Interviewer: What is the target, and where does the binder sit?

Designer: It is a bacterial winged helix-turn-helix transcriptional regulator. The binder, a nanobody, is modelled against a mostly helical surface that mixes hydrophobic and charged side chains.

Interviewer: The target sequence is MEAVLKAIAAPRRRQILALVRDGELSAGEIAEHFDVTRPAVSQHLTVLKEAGLVSERRNGTRRLYRARPEGLGELKAFFEEFWDERLDALKREAEREERAKRGSSRAGN

The starting nanobody is QLQLVESGGGLVQAGGSMRLSCAASRNIDDTHTGWHRQAPGKQRELVAKIIVKKTTYADSVKGRFTISRDNTKNTVYLQMNSLKVEDTAVYYCAADDPFGLHRYWGQGTQVTVSS

Computed backbone of the complex, before any changes:
């Protein structure tokens, strides 16, 4: 899960994942949507693939990428569990940080 | 969470034009964002959507409707030209998160095309 969270922390990787959710695209086709170089996109795709969020399929000499349904399902399960129980934890953490800025002490994390 | 507010609907004569706006409460450039419509007695159907620069249109509106996005205003637009009576519906703005886990809906705006 740590690799997945790191992979989606970057805005560009979230955009790529959303772009390939409904269909397959090559790195070149993805790059055209962002006006960036193919190598820059390929680096992002490697991170996404290693996190299990995209799959790669060969079609002749081209490599096509698509969001992996299982990886998205695991994200959904993680965020639903986190969101249901951990929303209050996030609010408590934000409140602790605000007190710390005012000189309030709090328990370590 | 994400809130979506539609505006721009109303009454228009057939052959006329109208632009719908959808203002989002946060950045939406990593989302599938678009428009659906529901005519009386029918199921809600996709009209147009956009992700990054990729656009998708229903066949019934191709060449007449154009979706666009202004990320500096977190707003998605639907330009509707050459309107027909069959375009009459409630138009809903929708946005998915980048992972497709949640879809957020606006309240809808009525578009009525009179002959």
């Amino acid at each position: 899960m740590e690799a997945v969270l790191k992979a989606i922390a970057a805005p560009r990787r979230r955009q790529i994942l959303a772009l390939v959710r409904d269909g397959e695209l090559s790195a070149g086709e993805i790059a055209e949507h962002f006006d960036v170089t193919r190598p820059a996109v390929s680096q992002h795709l490697t991170v996404l693939k290693e996190a299990g969020l995209v799959s790669e399929r060969r079609n002749g000499t081209r490599r096509l990428y698509r969001a992996r349904p299982e990886g998205l399902g695991e994200l959904k399960a993680f965020f639903e569990e986190f969101w249901d129980e951990r929303l209050d934890a996030l609010k408590r953490e934000a409140e602790r940080e605000e007190r710390a800025k005012r000189g309030s002490s709090r328990a370590g994390n | 969470q994400l809130q979506l507010v539609e505006s721009g609907g109303g009454l228009v004569q057939a052959g006329g034009s109208m632009r719908l706006s959808c203002a989002a409460s946060r950045n939406i450039d990593d989302t599938h964002t678009g428009w659906h419509r529901q005519a009386p007695g029918k199921q809600r159907e996709l009209v147009a959507k956009i992700i990054v620069k990729k656009t998708t249109y229903a066949d019934s509106v191709k060449g007449r409707f154009t979706i666009s996005r202004d990320n500096t205003k977190n707003t998605v637009y639907l330009q509707m030209n050459s309107l027909k009576v069959e375009d009459t519906a409630v138009y809903y703005c929708a946005a998915d998160d980048p992972f497709g886990l949640h879809r957020y809906w606006g309240q809808g705006t009525q578009v009525t095309v009179s002959s």

How do they meet?

Designer: Numbering runs sequentially along each chain, without an antibody scheme. The binder's CDR1 and CDR2 loops cover target residues from Arg14 to Asp22, with CDR2 also reaching His33 and Phe34. CDR3 extends to target Ile8, Leu17 and Leu75. All structures and outcomes here are computed predictions, and no experiment confirms them.

Interviewer: The first candidate is Leu101Phe, in CDR3, where the leucine rests against target Lys76. What happens?

Designer: The modelled interaction gets stronger, making this the running best. Phe101 touches target Leu72 and Leu75 as well as Lys76, and binder Phe99 also gains Leu72. The larger ring probably fills this hydrophobic patch better.

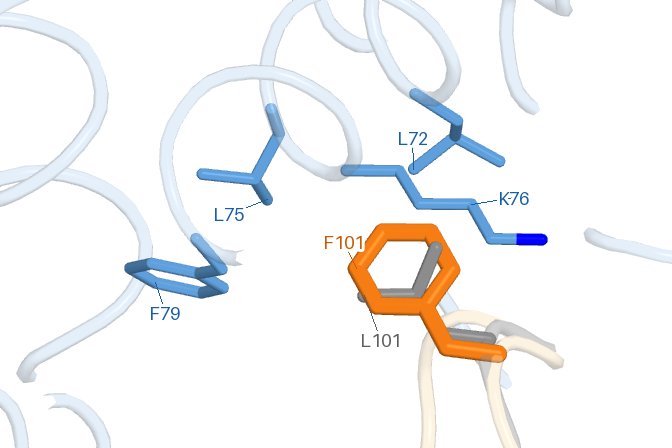
Leu101Phe, with the old side chain gray, the new one orange, and target Leu72, Leu75, Lys76 and Phe79 blue. Each close-up shows one of several predicted models, with close polar atoms joined by dashes; the text follows the consensus of the predictions, so the two can differ.

Interviewer: What about Asp29Leu/His32Asp/Pro98Tyr?

Designer: In CDR1, Asp29 grazes target Gln15, and His32 contacts Ala18 and Arg21. In CDR3, Pro98 lies against target Arg14 and hydrogen-bonds through its backbone to Arg21. The candidate ranks far worse and is dropped. The prediction cannot place it reliably, and no single mutation can be blamed.

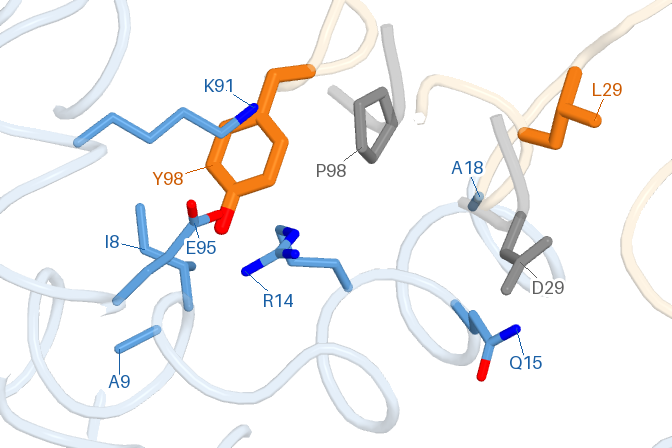
Pro98Tyr and Asp29Leu, overlaid on the earlier pose, with target Ile8, Arg14, Gln15 and Ala18.

Interviewer: His32 also hydrogen-bonds to the backbone of target Ala18. How does His32Ile fare?

Designer: It outperforms the running best in silico and is kept. Ile32 still touches Ala18 but gives up the hydrogen bond and the Arg21 packing, while binder Asp30 loses its packing against target Gln15. A nonpolar side chain may suit alanine's methyl group, though the contacts alone don't explain the gain.

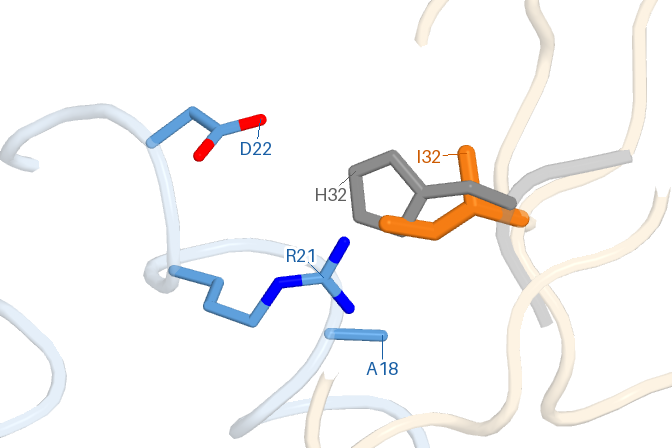
His32Ile beside target Ala18, Arg21 and Asp22.

Interviewer: And Ile32Trp, enlarging that side chain against target Ala18?

Designer: It ranks worse, so Ile32 stays. Tryptophan touches Ala18 and restores the hydrogen bond, but binder Val52, Phe99 and Phe101 lose target His33, Leu72 and Phe79, respectively. In these surroundings, its bulk may nudge the other loops away.

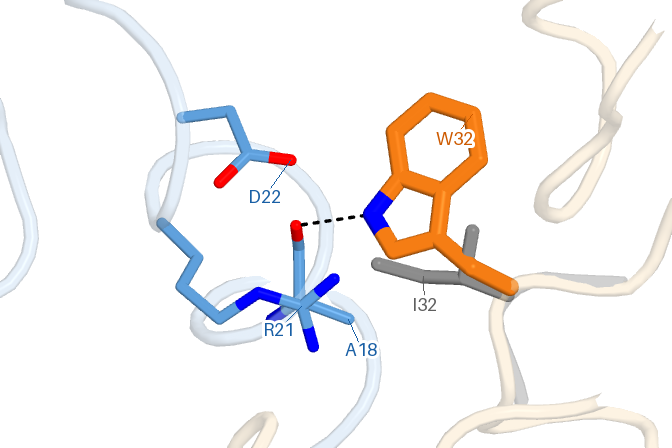
Ile32Trp beside target Ala18, Arg21 and Asp22.

Interviewer: Phe101 now touches target Leu72, Leu75, Lys76 and Phe79. What does the reversal, Phe101Leu, do?

Designer: The modelled interaction gets weaker, and Phe101 is retained. Leucine reaches only Lys76 and Phe79, and binder Phe99 loses Leu72. That supports the idea that the ring helps both residues settle into the patch.

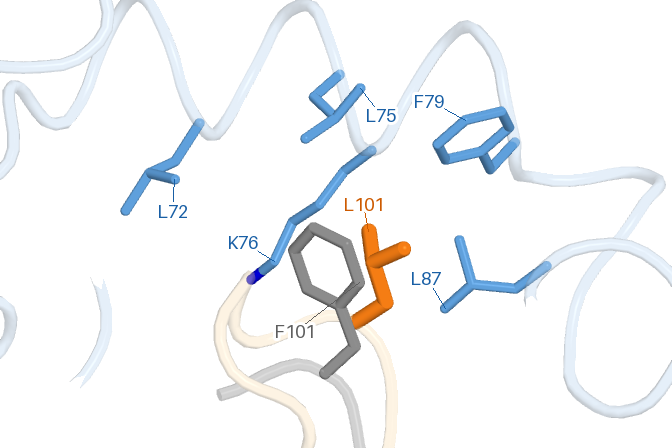
Phe101Leu with target Leu72, Leu75, Lys76 and Phe79.

Interviewer: How about Val52Ile/Asp96Ile/Phe101Leu?

Designer: Val52, in CDR2, touches target Gln15, His33 and Phe34. Asp96, in CDR3, forms a salt bridge with target Arg21, and Phe101 covers the hydrophobic patch. This candidate greatly underperforms in silico, with no dependable placement. Phe101Leu is unfavorable alone, but the other mutations' shares are unknown.

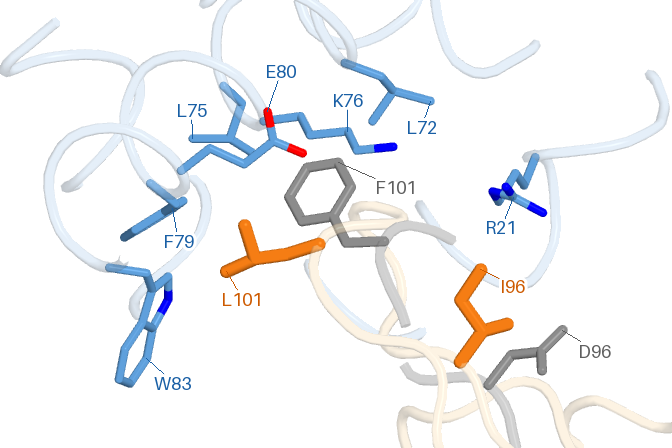
Phe101Leu and Asp96Ile with target Arg21, Leu72, Leu75, Lys76 and Phe79.

Interviewer: What comes of Asp29Gln/Lys49Tyr/Pro98Met?

Designer: The Asp29 backbone now hydrogen-bonds to target Gln15, Lys49 in CDR2 pairs with target Asp22, and Pro98 meets target Arg14 and Arg21. The candidate ranks far worse, and its position is uncertain. Losing a salt bridge or proline's rigidity could contribute.

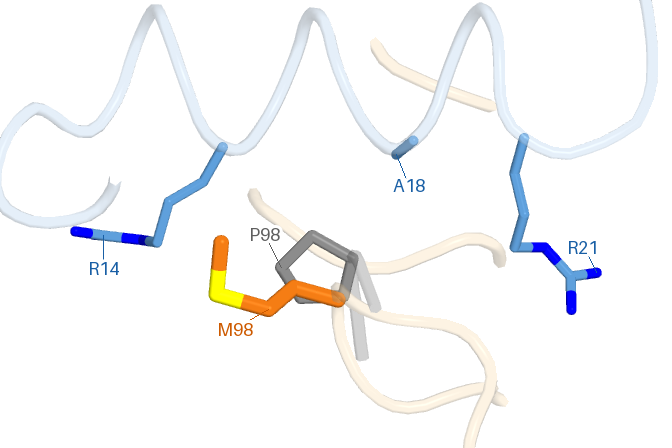
Pro98Met near target Arg14, Ala18 and Arg21.

Interviewer: Ile32Leu swaps the residue on target Ala18 for its isomer. Does that matter?

Designer: Yes, it underperforms in silico, so Ile32 remains. Leucine loses the Ala18 packing and only brushes target Arg21. Both isomers are hydrophobic, so where the side chain branches seems to matter.

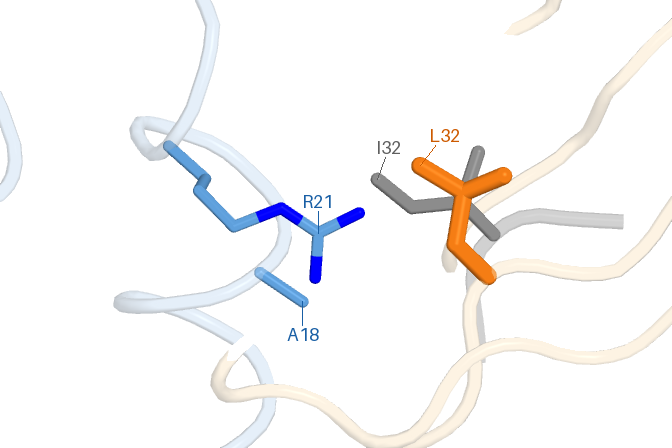
Ile32Leu beside target Ala18 and Arg21.

Interviewer: And Asp29Glu/Asp30Ser/Gly100Ala?

Designer: Asp29 has its backbone bond to target Gln15, Asp30 forms a salt bridge with target Arg14, and Gly100 in CDR3 skims target Arg21. The modelled interaction gets much weaker, and no trustworthy arrangement emerges. Removing the charge opposite Arg14 is one possible cause, and restricting the loop at the glycine is another.

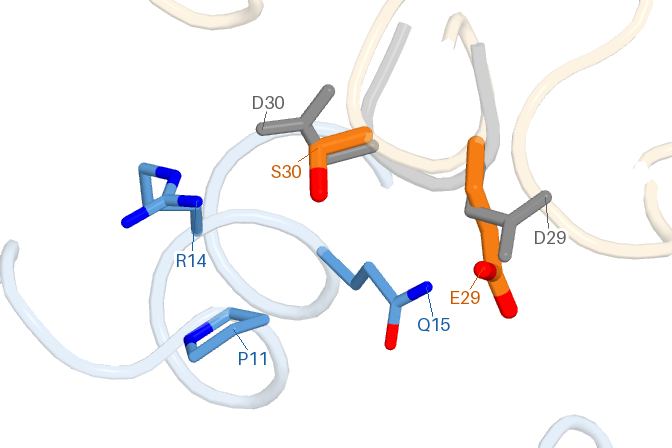
Asp30Ser and Asp29Glu with target Pro11, Arg14 and Gln15.

Interviewer: Val52Gly removes the side chain lying against target Gln15, His33 and Phe34. What follows?

Designer: It ranks far worse. Glycine hardly reaches His33 and Phe34, and binder Pro98 loses its hydrogen bond to target Arg21. Binder Lys53 gains a backbone-to-backbone bond with His33, but that apparently cannot replace the valine's packing.

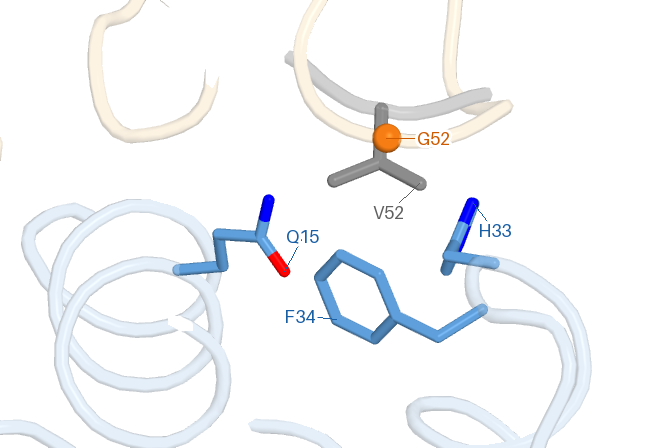
Val52Gly with target Gln15, His33 and Phe34.

Interviewer: What about Thr31Tyr/Ile32Trp/Ile51Leu?

Designer: Thr31 in CDR1 has no consistent target contact, Ile32 touches target Ala18, and Ile51 in CDR2 touches Ala18 and Leu19. The candidate ranks better and becomes the running best. Trp32 hydrogen-bonds to the Ala18 backbone and spreads across target Ala18, Leu19 and Asp22. Leu51 keeps the isoleucine's partners, Tyr31 has no lasting contact, and binder Val52 loses target His33. Since tryptophan alone ranks worse, its companions may help it fit, but none of the three earns separate credit.

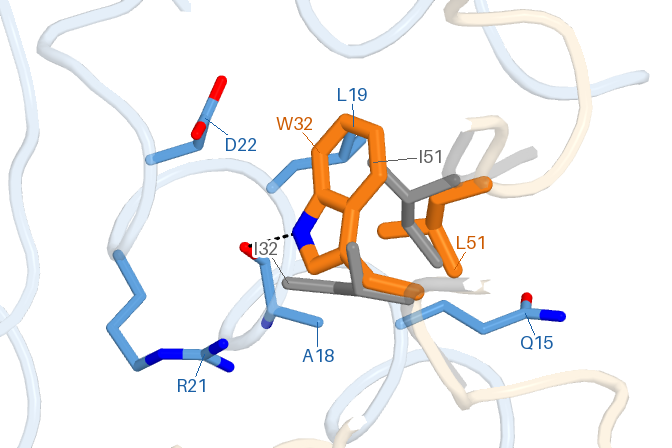
Ile32Trp and Ile51Leu with target Gln15, Ala18, Leu19, Arg21 and Asp22.

Interviewer: Leu51Phe puts a ring where leucine meets target Ala18 and Leu19. How does it do?

Designer: The modelled interaction gets weaker, so Leu51 stays. Phe51 adds target Gln15, while binder Val52 trades Gln15 for His33 and Lys53 bonds to the target Glu32 backbone. Binder Asp30 and Lys54 lose packing against target Arg14 and His33, respectively. The ring may crowd its neighbors.

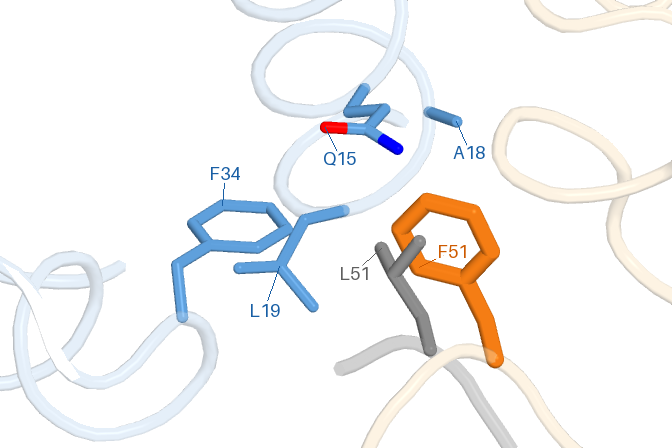
Leu51Phe with target Gln15, Ala18, Leu19 and Phe34.

Interviewer: In CDR3, Phe99 contacts target Ile8, Arg14, Leu17, Leu72 and Leu75. What does Phe99Ile do?

Designer: It underperforms in silico by a wide margin, leaving the binder without a reliable position. A shorter, branched side chain probably cannot span the surface that the ring covers.

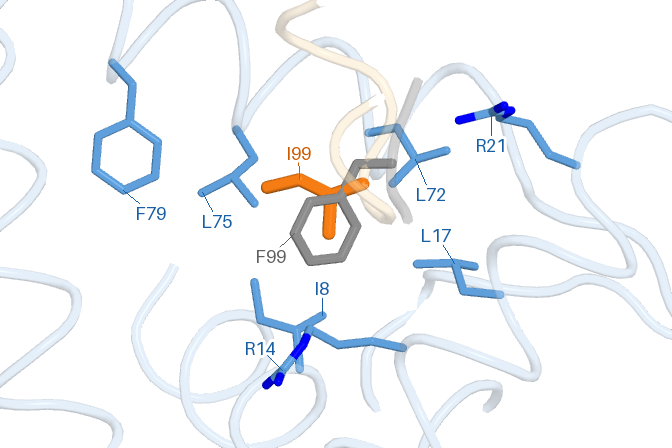
Phe99Ile with target Ile8, Arg14, Leu17, Leu72 and Leu75.

Interviewer: And Pro98Leu, where proline lies against target Arg14 and its backbone bonds to Arg21?

Designer: That ranks far worse. Leucine keeps both contacts, yet the binder shifts on the target. Proline's value may lie in holding CDR3 in shape.

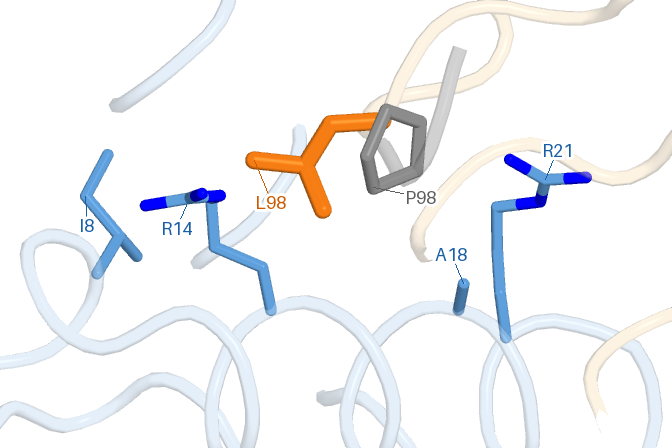
Pro98Leu near target Ile8, Arg14, Ala18 and Arg21.

Interviewer: How does Asp30Gly/Lys53His/Phe99Gln compare?

Designer: Asp30 pairs with target Arg14 and touches Gln15, Lys53 leans on target His33, and Phe99 occupies the hydrophobic patch. The modelled interaction gets much weaker, with no credible placement. Polar glutamine is likely a poor match for that patch, although the mutations aren't separated here.

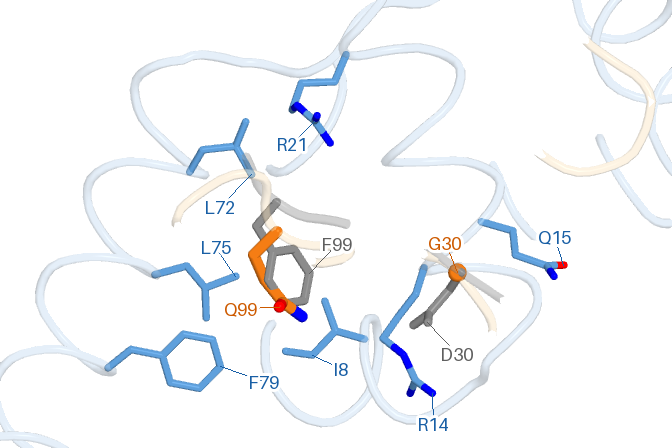
Phe99Gln and Asp30Gly, overlaid on the earlier pose, with target Ile8, Arg14, Gln15, Leu72 and Leu75.

Interviewer: What happens with Leu51Trp/Lys54Arg/Gly100Lys?

Designer: Leu51 touches target Ala18 and Leu19, Lys54 in CDR2 touches target Leu19 and His33, and Gly100 just reaches target Arg21. The candidate ranks far worse, and its contacts cannot be read with confidence. Every mutation adds bulk, so crowding is plausible, as is repulsion between Lys100 and Arg21.

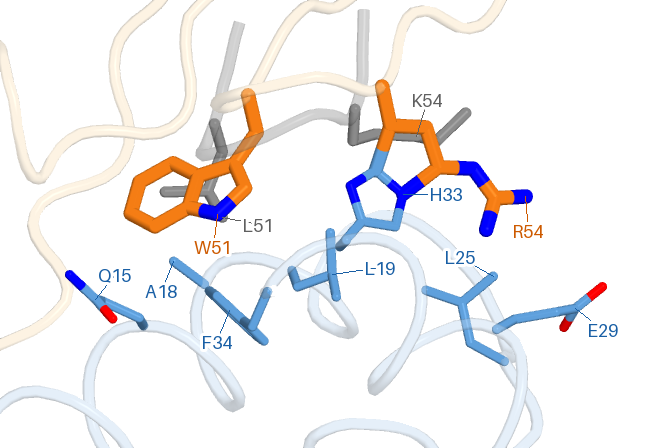
Lys54Arg and Leu51Trp with target Gln15, Ala18, Leu19, His33 and Phe34.

Interviewer: And Gly100Tyr alone, at that glancing contact with target Arg21?

Designer: It heavily underperforms in silico. Tyrosine lies against Arg21 and hydrogen-bonds to target Asp22, but binder Pro98 loses its backbone bond to Arg21. Glycine may permit a loop shape worth more than the added contacts.

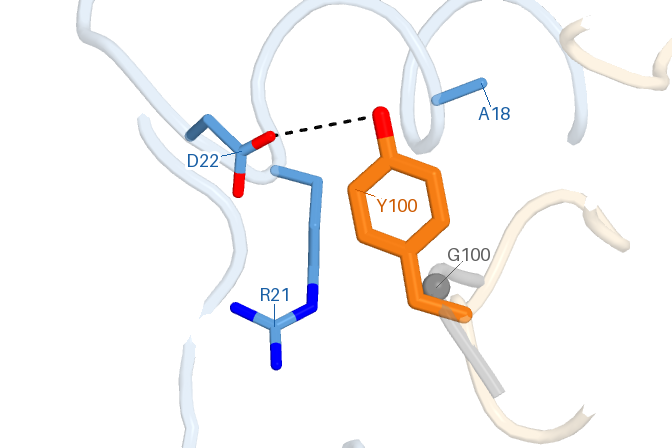
Gly100Tyr beside target Ala18, Arg21 and Asp22.

Interviewer: What about Trp32Tyr/Lys53Asn/Gly100Gln?

Designer: Trp32 covers target Ala18, Leu19 and Asp22, Lys53 touches target His33, and Gly100 grazes target Arg21. The candidate ranks far worse, and the binder shifts. Tyr32 meets target Gln15 and Ala18, Asn53 has no steady partner, and Gln100 touches Ala18 and bonds to Arg21. Other contacts appear, including a salt bridge from binder Asp96 to Arg21, but binder Asp29 and Asp30 lose their bonds to target Gln15 and Arg14. Those CDR1 losses may outweigh the gains.

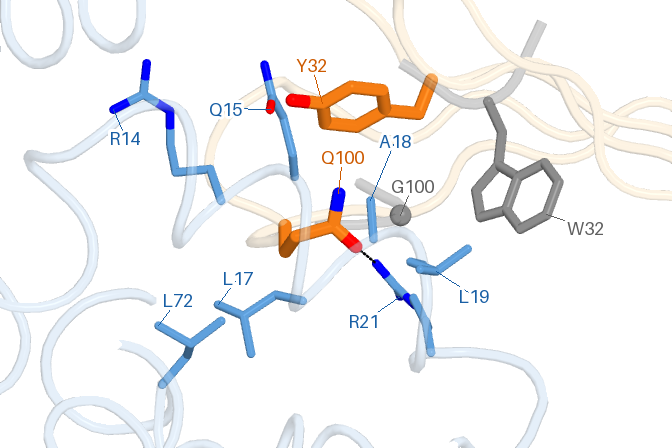
Trp32Tyr and Gly100Gln with target Arg14, Gln15, Ala18, Leu19 and Arg21.

Interviewer: Which design is best overall?

Designer: The one carrying Thr31Tyr/His32Trp/Ile51Leu/Leu101Phe relative to the start. It ranks far better than the starting nanobody, and its interface is predicted with confidence.

Its sequence is QLQLVESGGGLVQAGGSMRLSCAASRNIDDYWTGWHRQAPGKQRELVAKILVKKTTYADSVKGRFTISRDNTKNTVYLQMNSLKVEDTAVYYCAADDPFGFHRYWGQGTQVTVSS

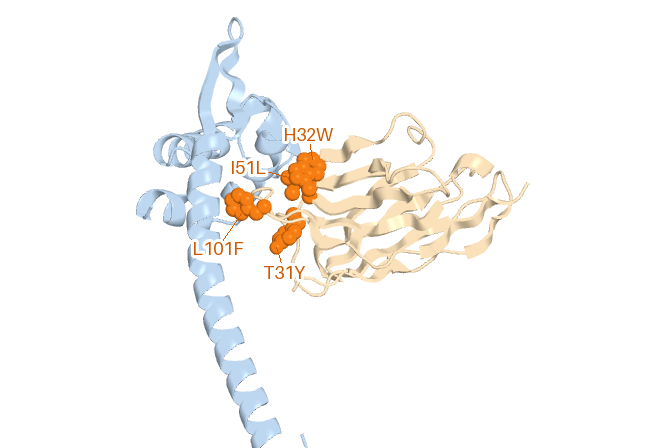
The whole final complex, with the target pale blue, the binder pale orange, and side chains that differ from the start as orange spheres.

Interviewer: So what does this target want from a binder?

Designer: The predictions favor aromatic rings at binder positions 99 and 101, covering the hydrophobic surface around target Leu72 and Leu75. Beside them they favor Pro98 and Gly100, probably for loop shape, with the CDR3 backbone bonding to target Arg21.

Over target Ala18 and Leu19, they favor a matched set: isoleucine at binder position 32 or, better, tryptophan together with Tyr31 and Leu51. Binder Val52 supplies packing against target Gln15 and Phe34. The best design also keeps salt bridges from binder Asp30 to target Arg14 and from binder Lys49 to target Asp22, though no candidate isolates either.

The predictions disfavor smaller side chains at 52, 99 and 101, leucine at 32 or 98, a ring at 51 and bulk at 100, even when the new side chain adds contacts of its own.